Designing an antibody against the DNA/RNA-binding protein Alba

The antibody covers a mostly helical surface of Alba, where a hydrophobic patch of proline, methionine, leucine, isoleucine and phenylalanine lies beside an arginine and an asparagine.

Target: MAENADVIFVGNKPPMSYVLAIITSLSSGKINEITLKARGQAITTAVDVAEITRNRFIKELQVSKIAIGTTEMPPREGENKSRMVSTMEITLTKQV

Starting antibody variable domains: VH: QVQLLESGAELARPGASVKLSCKASGYTFTSYEMQWVRQRPGQGLEWIGAILPAVGLTRYSQKFKGKATLTADTSSSTASMQLSSLASEDSAVYYCARSDVYMDYWGQGTSVTVSS VL: DIQMTQSPSSLSASLGGKVTITCKANQDIYNMVAWYQHKPGKGPRLLIYYADKLASGISSRFSGSGSGRDYSFSISNLEPEDAATYYCLQAHLLSDTFGGGTKLEIK

Folding the sequences together gives this model.
């Protein structure tokens, strides 16, 4: 997975690991916004991570942008067809 | 095999302080919160507070601000809680618990007895 | 701190039956609710998280529901080992709060 200081790809790690990544990135003082990218079931996790971070840790963090879309993914095991899954990007901005 | 090993029972006098410890193993200590809960005799569970060990950020129940102080040592994977100005109502069993948003693994509990 | 009012404080039920326990928050908590089982001599056990999701290794006899301020927890097809005290926990803001607990006896 590409490492970008202002982008976090939300997957199947514990939600608190994503919360920590947000806190660490913003505490550097070099960036004031970060984008969570998620697809499929990870979308719920991304929303939860954004809300947990805002409500428990960084109250001045605002949701500044939400983007939705669809992407094509490889077939599941035992399937011949690729599948289309929903995507979401959530941008969080500090001190808006 | 997540394990949380809490320190042994404490006997203290009113006005004293104690420091309880919780040593974690079987998971990445810095990827989770550590939370603290107590149960007084015959009472329900009370949430005390939590620490995010990776960055040292803490949050507390209003009742326990000034009573409890949470710390963590990432080099030893140990979370600690200091209880100050102990009174008889602080006699309880104290639990540490790992949390990924919600507490999912708990220590065995540490008994604290405050007697005059 | 958010208050959680849990009802009832105790109840008694028969094997094979069903019970429902409720928690009411004094403000919206956006499904940030967990349910715990606590037996004497043991640490609590997580049963339900995010209001309605079953924790790993927990029987589907346990269920949760609710929204806003009002949340429910149910146990169906009661078994003897279900005798315990049950707690809701809200985890919405800076502080978490347990409900007062419900002692369940199986007769």
């Amino acid at each position: 997975m590409a490492e970008n200081a202002d982008v976090i790809f939300v997957g199947n790690k514990p939600p608190m690991s994503y919360v920590l990544a947000i806190i660490t990135s913003l505490s550097s003082g070099k960036i004031n916004e970060i984008t969570l990218k998620a697809r499929g079931q990870a979308i719920t996790t991304a929303v939860d991570v954004a809300e947990i971070t805002r409500n428990r840790f960084i109250k001045e963090l605002q949701v500044s942008k939400i983007a939705i879309g669809t992407t094509e993914m490889p077939p599941r095991e035992g399937e011949n067809k690729s599948r289309m899954v929903s995507t979401m990007e959530i941008t969080l901005t500090k001190q808006v | 095999q997540v394990q949380l090993l809490e320190s042994g029972a404490e006997l203290a006098r009113p006005g004293a302080s104690v420091k309880l410890s919780c040593k974690a193993s079987g998971y990445t200590f810095t990827s989770y919160e550590m939370q603290w809960v107590r149960q007084r005799p015959g009472q329900g569970l009370e949430w005390i507070g939590a620490i995010l060990p990776a960055v040292g950020l803490t949050r507390y129940s209003q009742k326990f601000k000034g009573k409890a102080t949470l710390t963590a040592d990432t080099s030893s994977s140990t979370a600690s809680m200091q209880l100050s100005s102990l009174a008889s109502e602080d006699s309880a069993v104290y639990y540490c618990a790992r949390s990924d948003v919600y507490m999912d693994y708990w220590g065995q509990g540490t008994s604290v007895t405050v007697s005059s | 701190d958010i208050q959680m009012t849990q009802s009832p404080s105790s109840l008694s039920a028969s094997l094979g039956g069903k019970v429902t326990i409720t928690c009411k928050a004094n403000q919206d908590i956006y499904n940030m609710v967990a349910w715990y089982q606590h037996k004497p001599g043991k640490g609590p056990r997580l049963l339900i998280y995010y209001a309605d999701k079953l924790a790993s290794g927990i029987s589907s006899r346990f269920s949760g529901s609710g929204s806003g301020r009002d949340y429910s927890f149910s146990i169906s097809n009661l078994e003897p080992e279900d005798a315990a005290t049950y707690y809701c926990l809200q985890a919405h803001l800076l502080s978490d709060t347990f409900g007062g607990g419900t002692k369940l006896e199986i007769k």

Numbering runs sequentially along each chain rather than by an antibody scheme. Every structure and outcome here is a computed prediction, untested by experiment.

Initially, the heavy chain covers target P14, M16, L20, I23, I52 and F57, while the light chain meets target D48 and N55. Both reach target R56, which forms a salt bridge with heavy-chain E33. Each design is made from, and compared with, the best design so far.

Design 1. The edits are heavy-chain R59K/D100K. R59 lies against the like-charged target R56, while D100 touches target P14 and hydrogen-bonds to the M16 backbone. The variant is predicted to bind far worse, and no reliable pose emerges. Lysine cannot accept a hydrogen bond as aspartate does, which may matter, but either edit could be responsible.

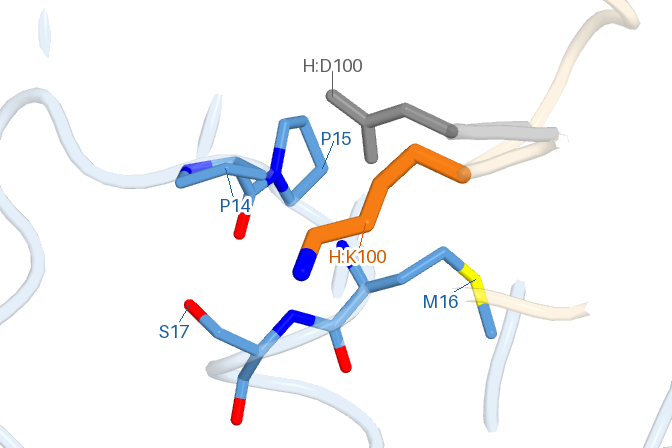
Heavy-chain D100K is laid onto the earlier pose near target P14, P15, M16 and S17, with the old side chain gray, the new one orange and the target blue. Throughout, dashed lines are the polar contacts of just the one model drawn; the discussion ignores those that don't recur across predictions.

Design 2. Heavy-chain R59L accompanies light-chain L93H, replacing residues that rest on target R56 and N55, respectively. The predicted verdict is a severely impaired binder. With no dependable pose, contacts cannot explain it, though removing a like charge near target R56 evidently guarantees no gain.

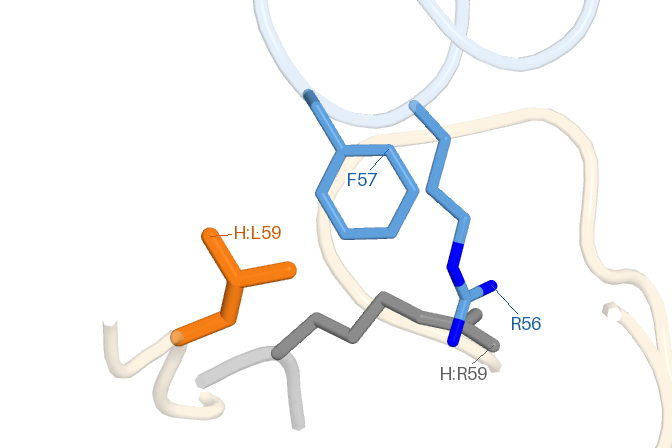
Heavy-chain R59L is shown with target R56 and F57.

Design 3. Heavy-chain L52V shortens a leucine touching target L20 and F57, and light-chain L93S replaces the leucine against target N55. Modelled binding is on par with the best design so far, which stays. Valine keeps both hydrophobic contacts. Serine only grazes the target, but neighbouring light-chain H92 and L94 gain contacts, perhaps compensating.

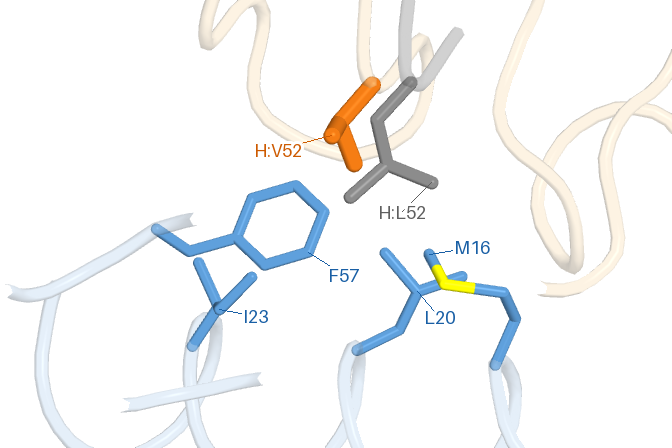
Heavy-chain L52V is shown with target M16, L20, I23 and F57.

Design 4. Light-chain H92Y/L93D changes a histidine brushing target N55 and R56 and the leucine against N55. This variant is expected to bind about as well, and is not kept. Y92 hydrogen-bonds to target N55 and D93 pairs with target K59. These polar gains may only repay the lost leucine packing and the cost of shedding water.

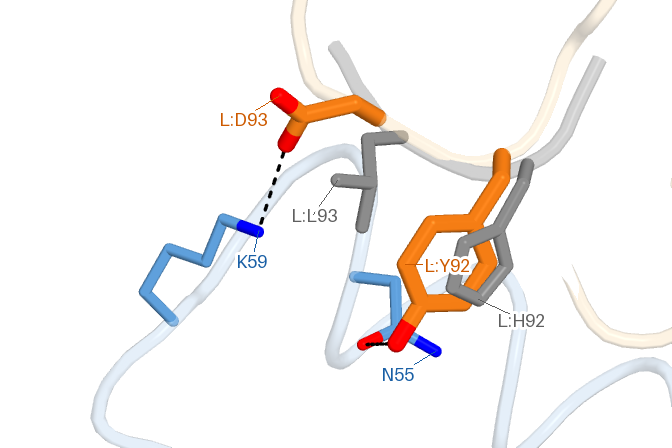
Light-chain H92Y/L93D is shown with target N55 and K59.

Design 5. In heavy-chain L52V/A54G, both original residues touch target L20, and L52 also touches F57. The computed verdict is an impaired binder. Valine again keeps its contacts, while glycine makes no lasting one. Since L52V was tolerated in design 3, the likelier cause is losing alanine's methyl group or loosening the loop.

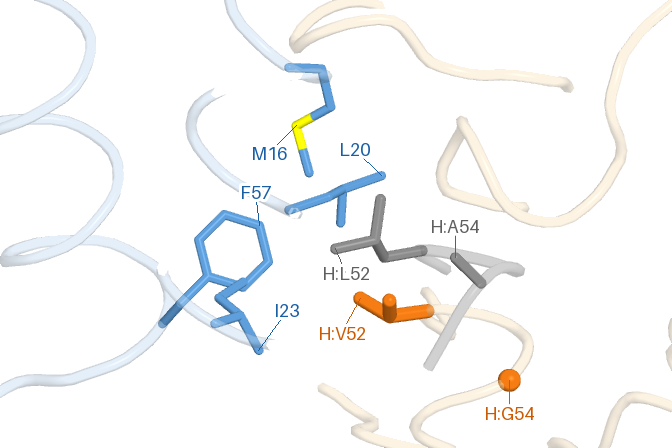
Heavy-chain L52V/A54G is shown with target M16, L20, I23 and F57.

Design 6. Light-chain S95P/D96E changes two residues without steady target contacts. Predicted binding is stronger, making this the best design so far. E96 forms a salt bridge with target R56, plausibly through its extra methylene of reach. Heavy-chain R59 leaves that arginine's side chain and hydrogen-bonds to the target F57 backbone. P95 makes no contact but may stiffen the loop, so the credit cannot be divided.

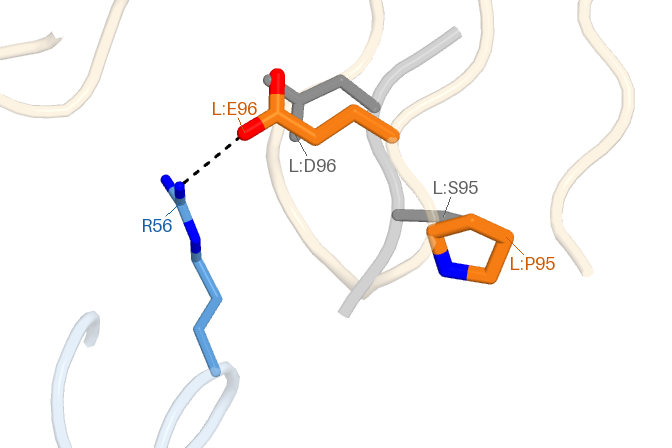
Light-chain S95P/D96E is shown with target R56.

Design 7. Heavy-chain V55I enlarges a valine now touching target L20, and light-chain D52S changes a residue off the interface. The variant is predicted to bind better, and both edits carry forward. I55 still meets target L20, perhaps covering it more fully, and light-chain H92 settles against target N55. S52 makes no steady contact, though an indirect effect is possible.

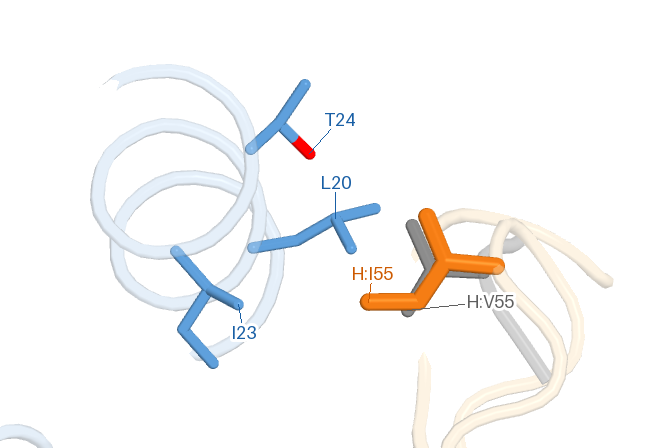
Heavy-chain V55I is shown with target L20, I23 and T24.

Design 8. Heavy-chain S31E replaces a serine skimming target P14, M16 and S17, while light-chain L94S replaces a leucine against target R56. The modelled verdict is an equivalent binder, so design 7 stands. E31 rests on target P14 and S17, and S94 still reaches R56. Heavy-chain E33 loses its salt bridge, however, and gains and losses may cancel.

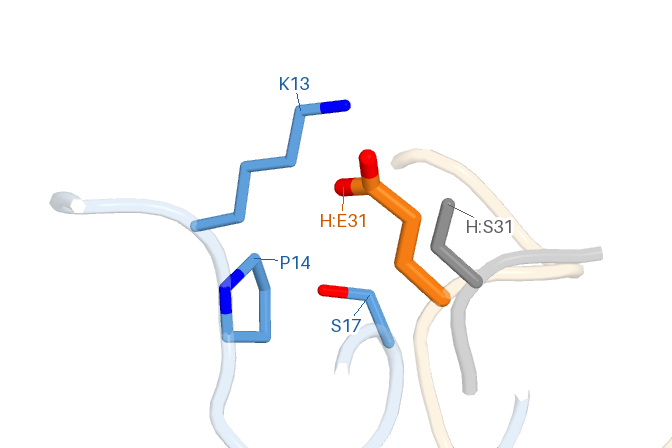
Heavy-chain S31E is shown with target K13, P14 and S17.

Design 9. Heavy-chain R59W joins light-chain L94A. Here R59 hydrogen-bonds to the target R56 backbone and lies against F57, while L94 touches R56. Computed binding is much weaker. Tryptophan keeps the F57 contact but loses the hydrogen bond, and alanine scarcely reaches R56. Because serine was tolerated at light-chain 94, the loss of arginine is the stronger suspect.

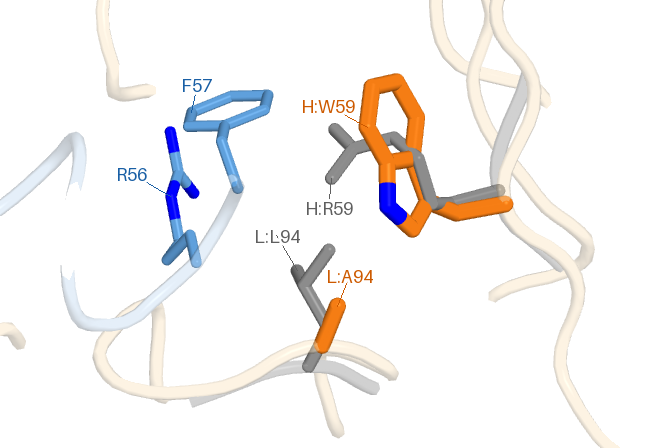
Heavy-chain R59W and light-chain L94A are shown with target R56 and F57.

Design 10. Heavy-chain I55V and light-chain H92R alter residues touching target L20 and N55, respectively. The variant is expected to bind worse. Valine still touches L20, while R92 trades the N55 contact for a salt bridge with target E51. That ion pair apparently cannot offset reduced packing at one or both sites.

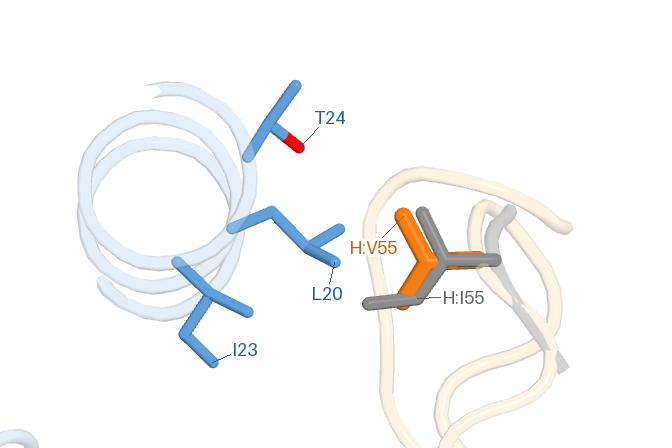
Heavy-chain I55V is shown with target L20, I23 and T24.

Design 11. Heavy-chain S31N changes the serine skimming target P14, M16 and S17, and light-chain L93I changes the leucine on target N55. The predicted verdict is an impaired binder. Both new residues only brush the target, and heavy-chain D100 loses contact with target P15. Light-chain 93 tolerated losing its N55 contact earlier, so that alone is an unconvincing explanation.

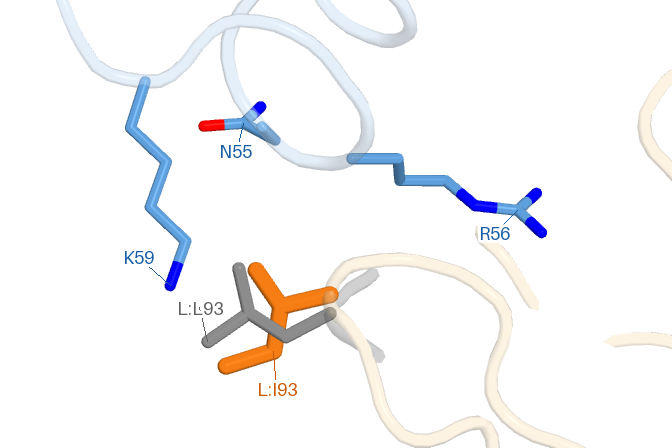
Light-chain L93I is shown with target N55, R56 and K59.

Design 12. Heavy-chain Q35N/I55V shortens a glutamine grazing target R56 and the isoleucine on target L20. Modelled binding is far weaker. N35 has no steady contact, and V55 leaves L20, just brushing target I23 and T24. This second setback with valine suggests isoleucine fits better, although Q35N may add damage by disturbing support beneath the loops.

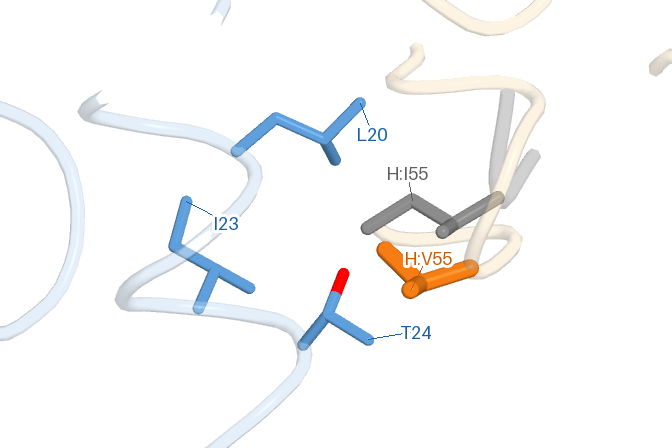
Heavy-chain I55V is shown with target L20, I23 and T24.

Design 13. Heavy-chain S31I/Y102F replaces the serine near target P14 and a tyrosine with no steady contact. The variant is predicted to bind better and becomes the best design so far. I31 lies against target P14, and heavy-chain V101 gains target P15, although heavy-chain E33 loses its salt bridge. Hydrophobic cover for the prolines is a plausible reason, but F102, still out of contact, could help indirectly.

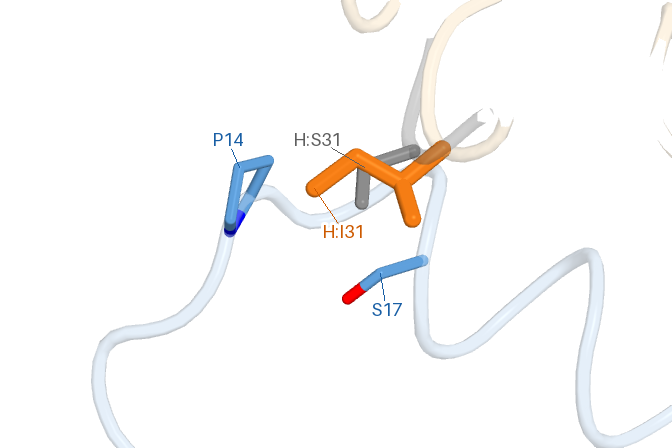
Heavy-chain S31I is shown with target P14 and S17.

Design 14. Heavy-chain D100P accompanies light-chain Y50R. D100 touches target P14, P15 and M16 and hydrogen-bonds to the M16 backbone, while Y50 grazes target D48 and I52. The computed verdict is a severely impaired binder. R50 pairs with target D48, but P100 loses the hydrogen bond and most packing. Heavy-chain V101 also loses its backbone bond to target R56, suggesting that proline distorts the loop.

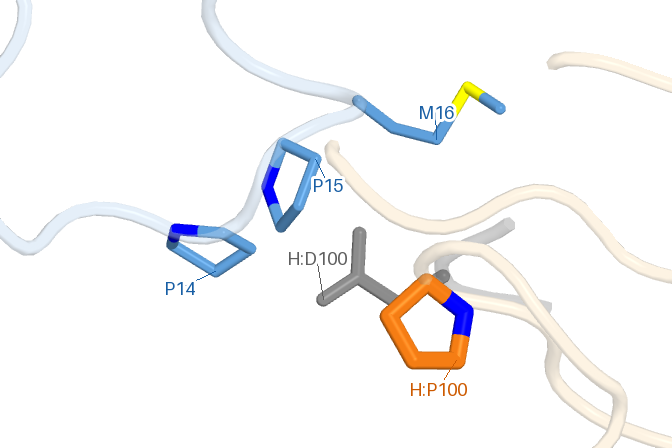
Heavy-chain D100P is shown with target P14, P15 and M16.

Design 15. Light-chain A91S/L94R changes an alanine brushing target R56 and a leucine resting on it. Expected binding is on par with design 13, and neither edit is kept. The S91 backbone hydrogen-bonds to target R56, and light-chain Y50 bonds to target D48. R94 puts positive charge beside R56 and light-chain E96 loses its salt bridge, perhaps cancelling those gains.

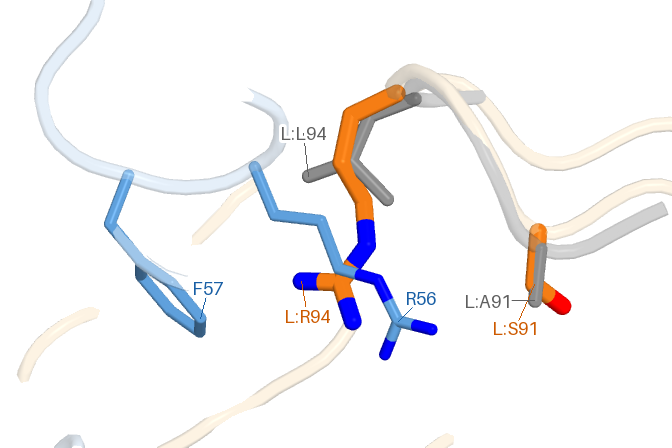
Light-chain A91S/L94R is shown with target R56 and F57.

The best overall is design 13, which carries heavy-chain S31I/V55I/Y102F and light-chain D52S/S95P/D96E. It has a confidently modelled interface and is predicted to bind far better than the starting antibody.

Final sequence: VH: QVQLLESGAELARPGASVKLSCKASGYTFTIYEMQWVRQRPGQGLEWIGAILPAIGLTRYSQKFKGKATLTADTSSSTASMQLSSLASEDSAVYYCARSDVFMDYWGQGTSVTVSS VL: DIQMTQSPSSLSASLGGKVTITCKANQDIYNMVAWYQHKPGKGPRLLIYYASKLASGISSRFSGSGSGRDYSFSISNLEPEDAATYYCLQAHLLPETFGGGTKLEIK

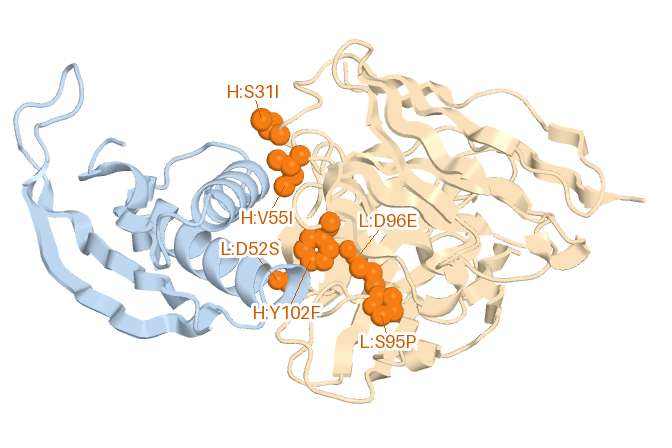
The final complex shows the target in pale blue, the binder in pale orange and side chains that differ from the start as orange spheres.

What does Alba want from a binder? The predictions favor hydrophobic cover, although paired edits leave individual contributions uncertain. On the heavy chain, I31 and Y32 cover target P14, A54 and I55 cover L20, L52 and L57 meet F57, and V101 meets P15, M16 and I52. They also favor hydrogen bonds to the target backbone, through an aspartate at heavy-chain 100 and an arginine at heavy-chain 59. Every design replacing either fares far worse in the models.

Target R56 appears to suit an acid with enough reach, such as light-chain E96, while light-chain 92 to 94 tolerate several substitutions. The predictions argue against shrinking heavy-chain 35, 54 or 55, and against giving up packing or backbone hydrogen bonds for peripheral salt bridges to target D48, E51 or K59.